Designing a minibinder against a bacterial chemotaxis phosphatase CheX-like domain-containing protein

Target sequence: MIEHKPLFEAMKQAVSQTLENMAFVETMEHYDQSYELPAEDLVWTSMLIMDPVQGELHLAMSKALLVKLTAAIFALDVDEVTEDQLHDSLDELLNTIGGLFMSNLLTDNQTYRLGLPEFGKGELPAREPNSVIWKLMTTDEDPLQVIATGAPLVALKD

Starting binder sequence: MSELEELREARRELIKENFEILHAMHQNRDPELRELVSELFESSKEFAEYIREIKSDPDASEELIAAARESLRDAVRILERIERRIRERQ

Here is the predicted structure of the unmutated complex.
């Protein structure tokens, strides 16, 4: 039996803390929870959760939003951002979000183990029947999503 | 190399350190370390705000540039305290 805190709030806070600290951008729940990210210009990264429960996290957004975030992180103009910086930024964002999520989710005496982020473009891999999706947006109304899959992880949902 | 370009290069280095510290802290629940990390992010935010102000104003004063440099030094001092605390917890 895994003792844990509320799943939805744990991830929402992890995303908010990460984007506010690194990119100086506030996030909130998307006003349209039926919204789907267009596959065109979609970028994502994913990581495994190995302990104490198994699962996988995806962080997904438009390339346009990732450019804005990367420029903010590095204090660059958007036309100065390189493809390598985009890739590295998205991976590091999920790495940070994943760590904060587990820290927010678990009690102080629990440890966790995460895999490394893996960047991807285009359509997300086929979604498992059991998933939890955080549909979020920035205060500029740029949408982004986190998707949790894997039955052990999804079983923790509120 | 302009003053702005020096500050932007320093920003790039600081960001690499910020990500490395967050990566190293995934398993660490030390309350003092959490407080230092919060201080680092606040100082890092101030530094970024100065860079944006300098970048947006071609007449940026020497006082503004000096404030940016002091903000960078503050972030570096906090970073050093974090690295020391992490070593102590090893």
């Amino acid at each position: 039996m895994i003792e844990h805190k509320p799943l939805f709030e744990a991830m929402k806070q992890a995303v908010s803390q990460t984007l506010e600290n690194m990119a100086f951008v506030e996030t909130m729940e998307h006003y349209d929870q039926s919204y789907e990210l267009p596959a065109e210009d979609l970028v994502w990264t994913s990581m495994l959760i190995m302990d104490p429960v198994q699962g996988e996290l995806h962080l997904a957004m438009s390339k346009a939003l990732l450019v804005k975030l990367t420029a903010a992180i590095f204090a660059l103009d958007v036309d100065e951002v390189t493809e390598d910086q985009l890739h590295d930024s998205l991976d590091e964002l999920l790495n940070t979000i994943g760590g904060l999520f587990m820290s927010n989710l678990l009690t102080d005496n629990q440890t966790y183990r995460l895999g490394l982020p893996e960047f991807g473009k285009g359509e997300l891999p086929a979604r498992e029947p059991n998933s939890v999706i955080w549909k979020l947006m920035t205060t500029d109304e740029d949408p982004l999503q986190v998707i949790a899959t894997g039955a052990p992880l999804v079983a923790l949902k509120d | 190399m302009s003053e702005l370009e020096e500050l932007r290069e320093a920003r790039r280095e600081l960001i690499k350190e910020n990500f490395e510290i967050l990566h190293a802290m995934h398993q660490n629940r030390d309350p003092e370390l959490r407080e230092l990390v919060s201080e680092l992010f606040e100082s890092s935010k101030e530094f970024a705000e100065y860079i944006r102000e300098i970048k947006s104003d071609p007449d940026a004063s020497e006082e503004l540039i000096a404030a940016a440099r002091e903000s960078l030094r503050d972030a570096v001092r906090i970073l050093e305290r974090i690295e020391r605390r992490i070593r102590e917890r090893q």

No binding measurements stand behind this account: every structure and outcome is a prediction.

1. The swap S44H, in the binder's second helix, was predicted to impair binding relative to the starting design. Ser44 had only grazed the target's Phe24, and the histidine candidate could not be placed reliably on the target, so contacts offered no explanation. The starting design remained the baseline.

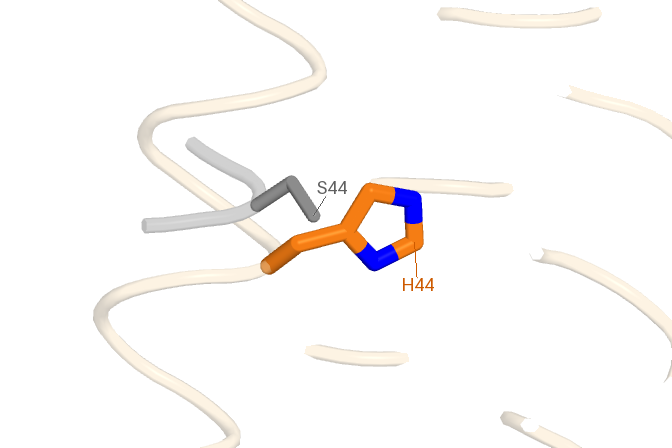
The S44H swap, with no target residue near enough to draw; close-ups show the old side chain in gray, the new in orange and target residues in blue. The close-ups each come from a single predicted structure, whose polar contacts are dashed; the text goes by what most predictions agree on, which may be fewer bonds.

2. I15V, in the binder's first helix, came out far ahead in the prediction and became the baseline. Ile15 had rested against the target's Met22, Ile73 and Phe74. Valine, one carbon smaller, kept Ile73 and Phe74 but let go of Met22, while the binder's Phe19 gained contact with Ile73. The smaller side chain may have let the helix settle more comfortably into this hydrophobic patch.

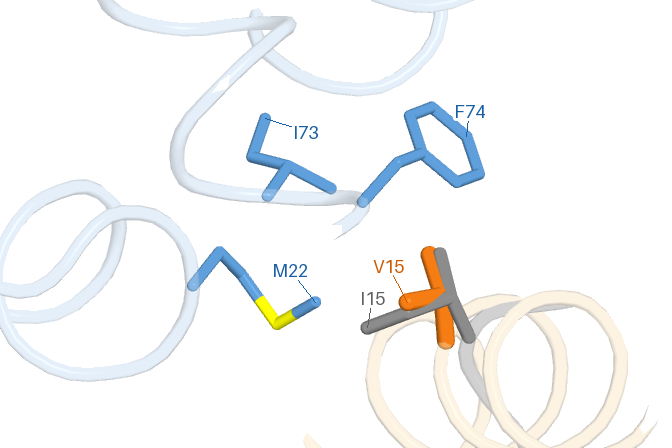
I15V with the target's Met22, Ile73 and Phe74.

3. S44H, now on the Val15 baseline, came out behind in the prediction and was dropped. Histidine reached the target's Phe24 where serine had made no lasting contact, but the binder moved. Its Arg11 and Arg12 traded the target's Phe74 for Ala75, and Arg11 lost its hydrogen bond to the Ile73 backbone. These losses apparently outweighed the gains, which included a salt bridge from the binder's Arg8 to the target's Asp77.

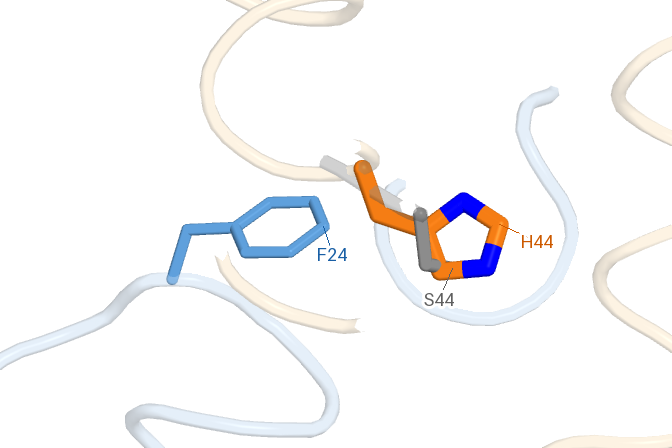
S44H with the target's Phe24.

4. K45I, in the second helix, was predicted to impair binding severely and was discarded. Both side chains lay against the target's Phe24. Elsewhere, the binder's Leu22 lost the target's Thr18, and its His26 lost a hydrogen bond to the target's Tyr112. A short, branched side chain may fit beside Phe24 less well than flexible, charged lysine.

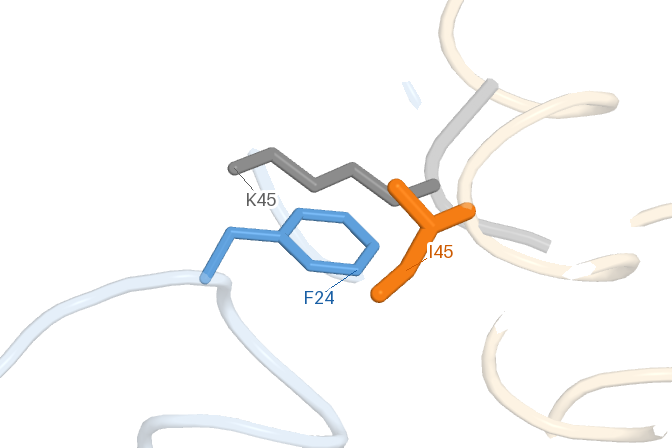
K45I with the target's Phe24.

5. The first-helix swap N18I was predicted to improve binding and joined the baseline. Asn18 had touched the target's Met22, whereas isoleucine found no consistent partner. The binder repositioned, its Phe19 gaining the target's Phe74, Asp88 and Ser89 but losing Leu93, and its Leu22 leaving the target's Thr18 and Thr96. The benefit may have been indirect, or may have come from removing a polar amide from nonpolar surroundings.

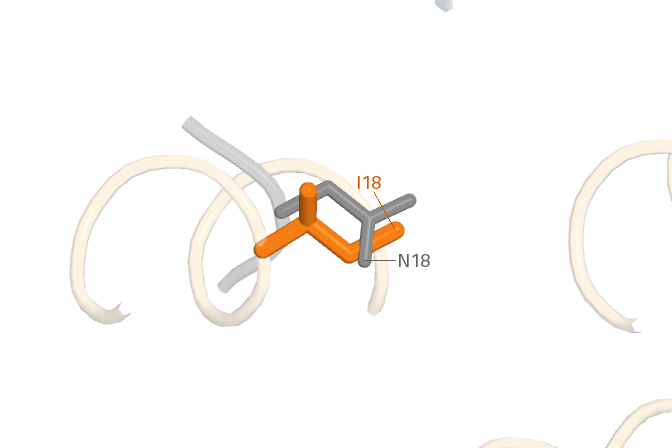
N18I, with the old binder overlaid on the new pose and no target residue near enough to draw.

6. H26I, in a binder loop, left predicted binding essentially unchanged and was not kept. Histidine had hydrogen-bonded to the target's Asn95 and touched Leu114. Isoleucine instead met the target's Gly99 and Tyr112, bonding to the latter through its backbone. The binder's Gln27 and Arg29 gained hydrogen bonds to the target backbone while its Phe19 shed contacts, so the exchanges seemed to cancel.

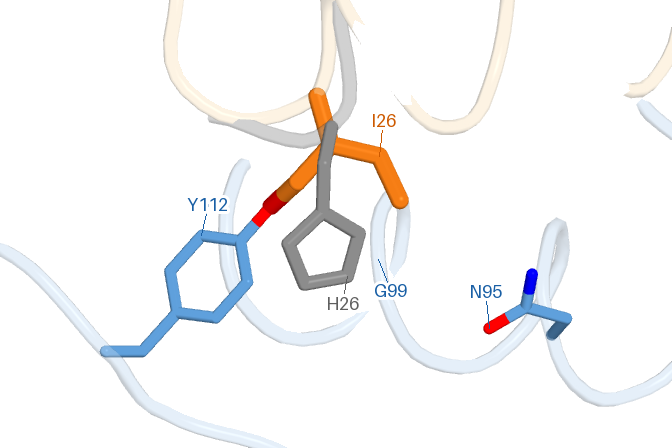
H26I with the target's Asn95, Gly99 and Tyr112, the old binder overlaid on the new pose.

7. With K45W, the candidate fell behind in the prediction, and lysine stayed. Tryptophan leaned on the target's Phe24 just as lysine had, so contacts did not explain the loss. Offering an aromatic partner to an aromatic target residue was evidently not enough.

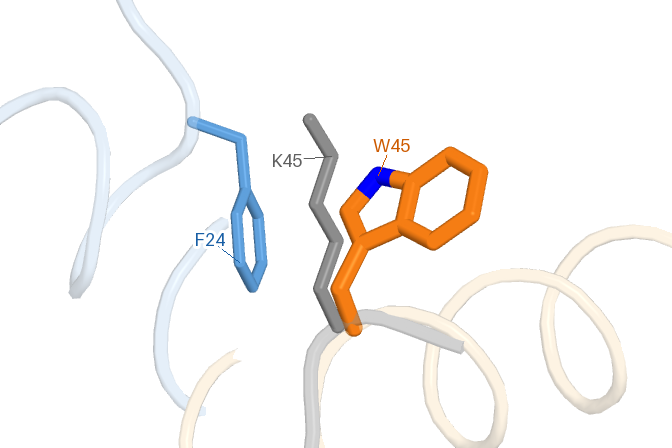
K45W with the target's Phe24.

8. R11K, in the first helix, was predicted to impair binding and was set aside. Arg11 had lain against the target's Phe74 and donated a hydrogen bond to the Ile73 backbone. Lysine kept Phe74 and added Ala75 but lost that bond. Since the charge was conserved, the reach and hydrogen-bonding geometry of arginine's guanidinium group probably mattered.

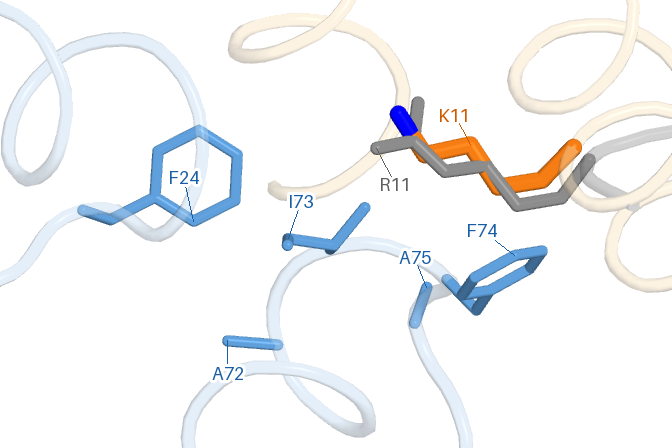
R11K with the target's Phe24, Ala72, Ile73, Phe74 and Ala75.

9. A48M, in the second helix, came out far behind in the prediction, so alanine was retained. Ala48 had sat against the target's Phe24, and methionine touched both Phe24 and Ala75. The binder's Arg8 and Arg11 also gained contact with Ala75. These additions did not account for the result, though a long side chain may have crowded a space suited to a methyl group.

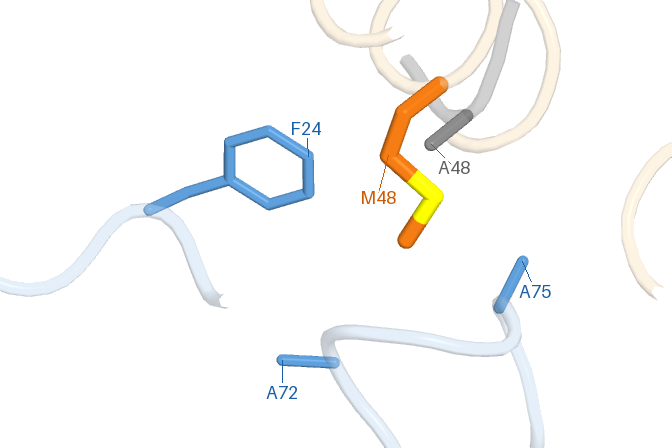
A48M with the target's Phe24, Ala72 and Ala75.

10. H23G, in the first helix, came out ahead in the prediction and was carried forward. His23 had hydrogen-bonded to the target's Glu92 and touched Leu116, whereas glycine merely brushed Asn95. The binder's Ile18 now reached the target's Met22, and its His26 and Gln27 bonded to the backbones of the target's Asn95 and Tyr112, respectively, although its Phe19 lost contacts. Removing the ring perhaps let the neighboring loop seat better, despite glycine's usual cost to a helix.

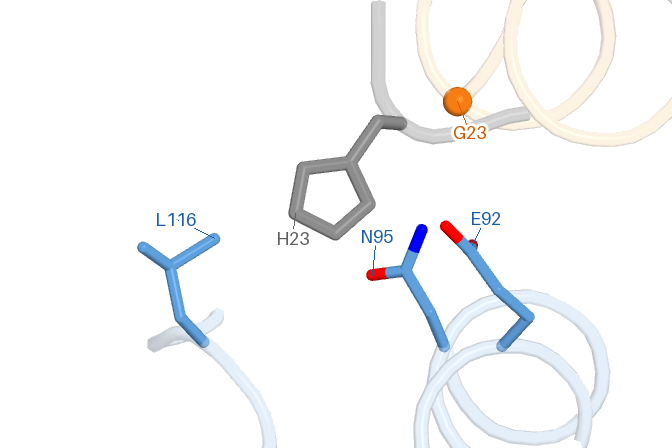
H23G with the target's Glu92, Asn95 and Leu116.

11. K45R made no appreciable difference to predicted binding, and the baseline stood. Arginine preserved the contact with the target's Phe24 and added a salt bridge and a backbone hydrogen bond with the target's Glu20. Meanwhile, the binder's Lys55 lost its bond to the target's Ala75 backbone. Taken with isoleucine and tryptophan, this suggested that position 45 preferred a long, flexible, positive side chain.

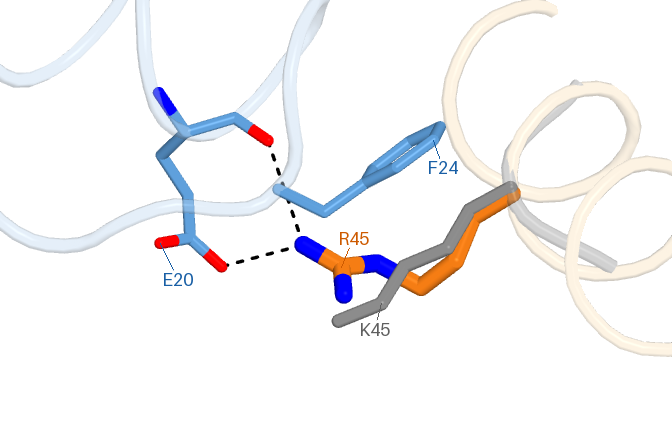
K45R with the target's Glu20 and Phe24.

12. For R11M, binding was predicted to be greatly impaired, and arginine stayed. Methionine maintained contact with the target's Phe74 but could not donate a hydrogen bond to the Ile73 backbone. The backbone bonds made by the binder's His26 and Gln27 also disappeared. Both replacements for Arg11 had lost the Ile73 bond, supporting its importance, and losing the charge may have cost methionine more.

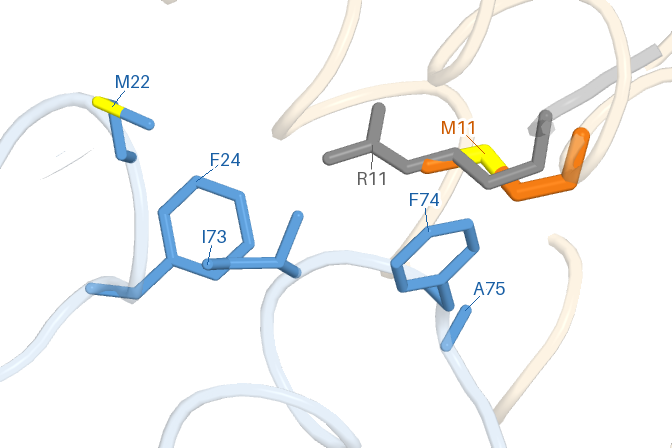
R11M with the target's Met22, Phe24, Ile73, Phe74 and Ala75.

13. S44H, on the baseline carrying Val15, Ile18 and Gly23, came out level in the prediction and was not adopted. Where serine had skimmed the target's Phe24, histidine touched Phe24 and Met22 and hydrogen-bonded to the Met22 backbone. The swap had been unfavorable on earlier baselines, so tolerance of the ring seemed to depend on the rest of the binder.

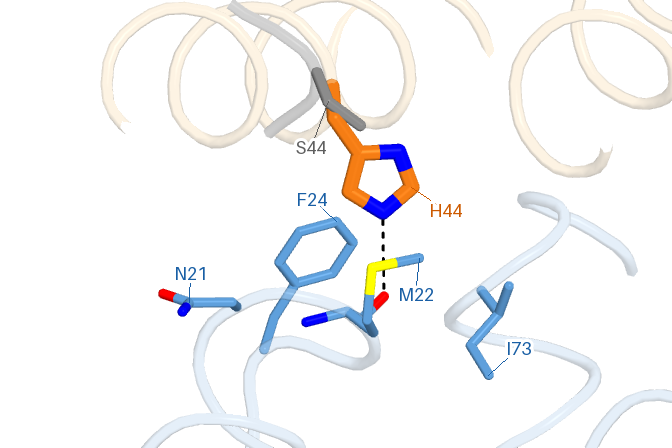
S44H with the target's Asn21, Met22, Phe24 and Ile73.

14. The binder's first-helix swap E20S left predicted binding about where it was and was not retained. Neither glutamate nor serine engaged the target consistently, which suggested that this charge contributed little. The binder's Lys55 lost its hydrogen bond to the target's Ala75 backbone without evident cost.

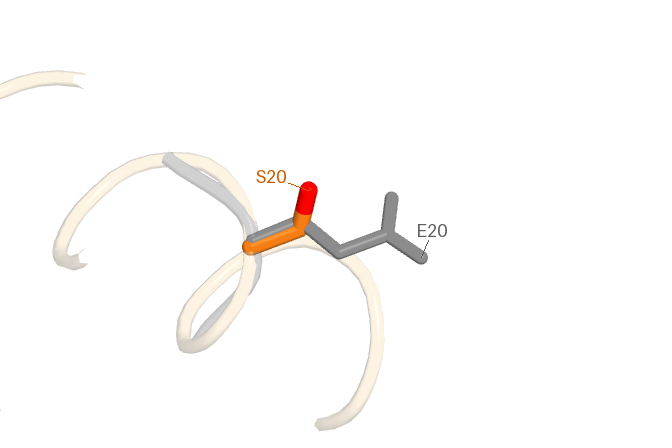
E20S, with no target residue near enough to draw.

15. S2T, at the start of the first helix, was neutral in the prediction, and serine remained. Neither small hydroxyl side chain made lasting contact with the target, so the extra methyl group presumably had nothing to act on.

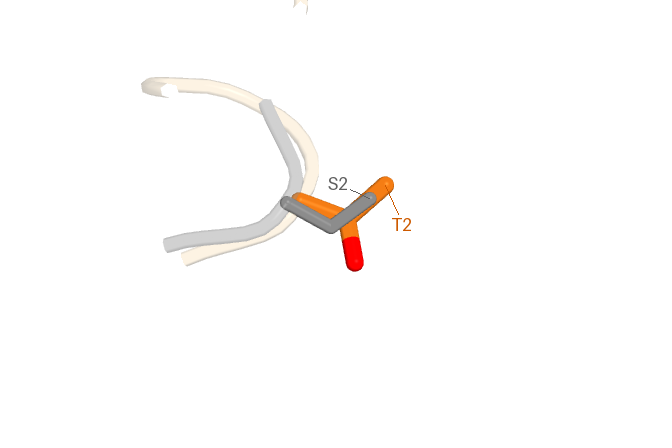
S2T, with no target residue near enough to draw.

16. F19R, in the first helix, was predicted to impair binding sharply and was rejected. Phe19 had nestled against the target's Met22 and Glu92. Arginine might in principle have paired with that glutamate, but the candidate yielded no trustworthy binding arrangement. A charged group was probably a poor substitute for an aromatic ring in this partly hydrophobic site.

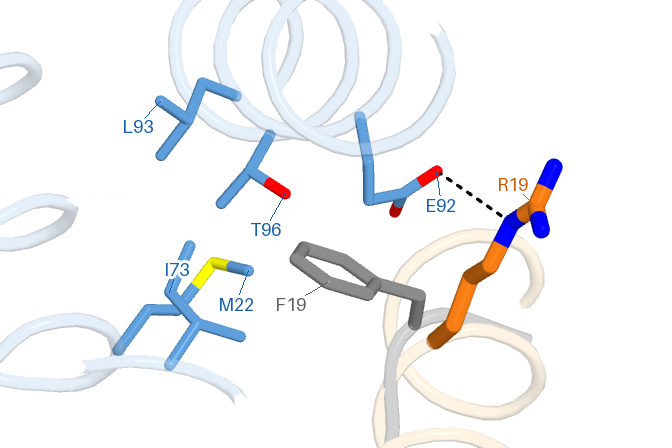
F19R with the target's Met22, Ile73, Glu92, Leu93 and Thr96.

17. R12I, also in the first helix, finished even with the baseline in the prediction and was not kept. Both side chains rested on the target's Phe74. Unlike its neighbor Arg11, the binder's Arg12 appeared to contribute mainly nonpolar surface, which isoleucine could also supply.

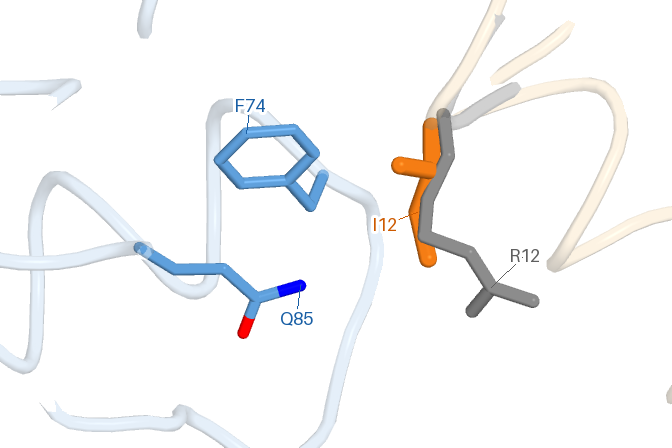
R12I with the target's Phe74 and Gln85.

The best design overall was candidate 10, combining I15V, N18I and H23G. It came out far ahead of the starting design in the prediction, and its interface was modelled with confidence.

Final binder sequence: MSELEELREARRELVKEIFEILGAMHQNRDPELRELVSELFESSKEFAEYIREIKSDPDASEELIAAARESLRDAVRILERIERRIRERQ

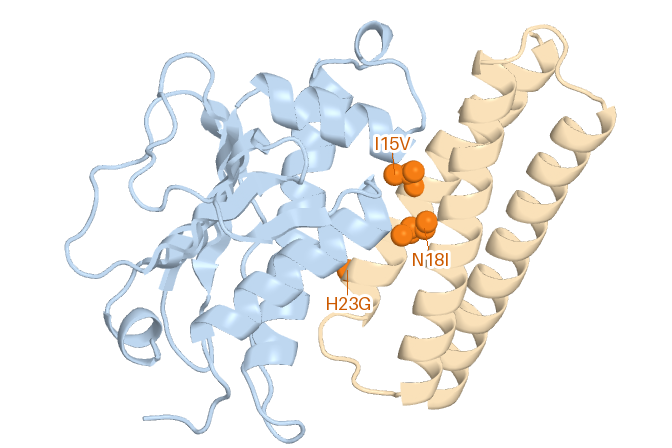
The final complex, with the target in pale blue, the binder in pale orange and side chains differing from the start as orange spheres.

For this target, the predictions favored a closely fitted nonpolar core on the binder's first helix: compact Val15 against the target's Ile73 and Phe74, with hydrophobic Ile18 and aromatic Phe19 against its Met22. They favored arginine at binder position 11, bonding to the target's Ile73 backbone, and minimal bulk at 23. Position 12 accepted arginine or isoleucine, and loop position 26 accepted histidine or isoleucine. Beside the target's Phe24, the second helix did best with lysine or arginine at 45 and small alanine at 48.

Other modelled contacts were not tested by swaps. The binder's Phe41 met the target's Asn21 and Met22, its Ile51 met Ala75, and its Gln27 met Thr111 and Tyr112. The binder's Arg8, Arg29 and Lys55 formed salt bridges to the target's acidic residues Asp77, Glu80 and Asp108.

The predictions argued against lysine or methionine at binder position 11, arginine at 19, isoleucine or tryptophan at 45 and methionine at 48, while histidine at 44 was neutral at best. Overall, they favored a good fit over added contacts alone.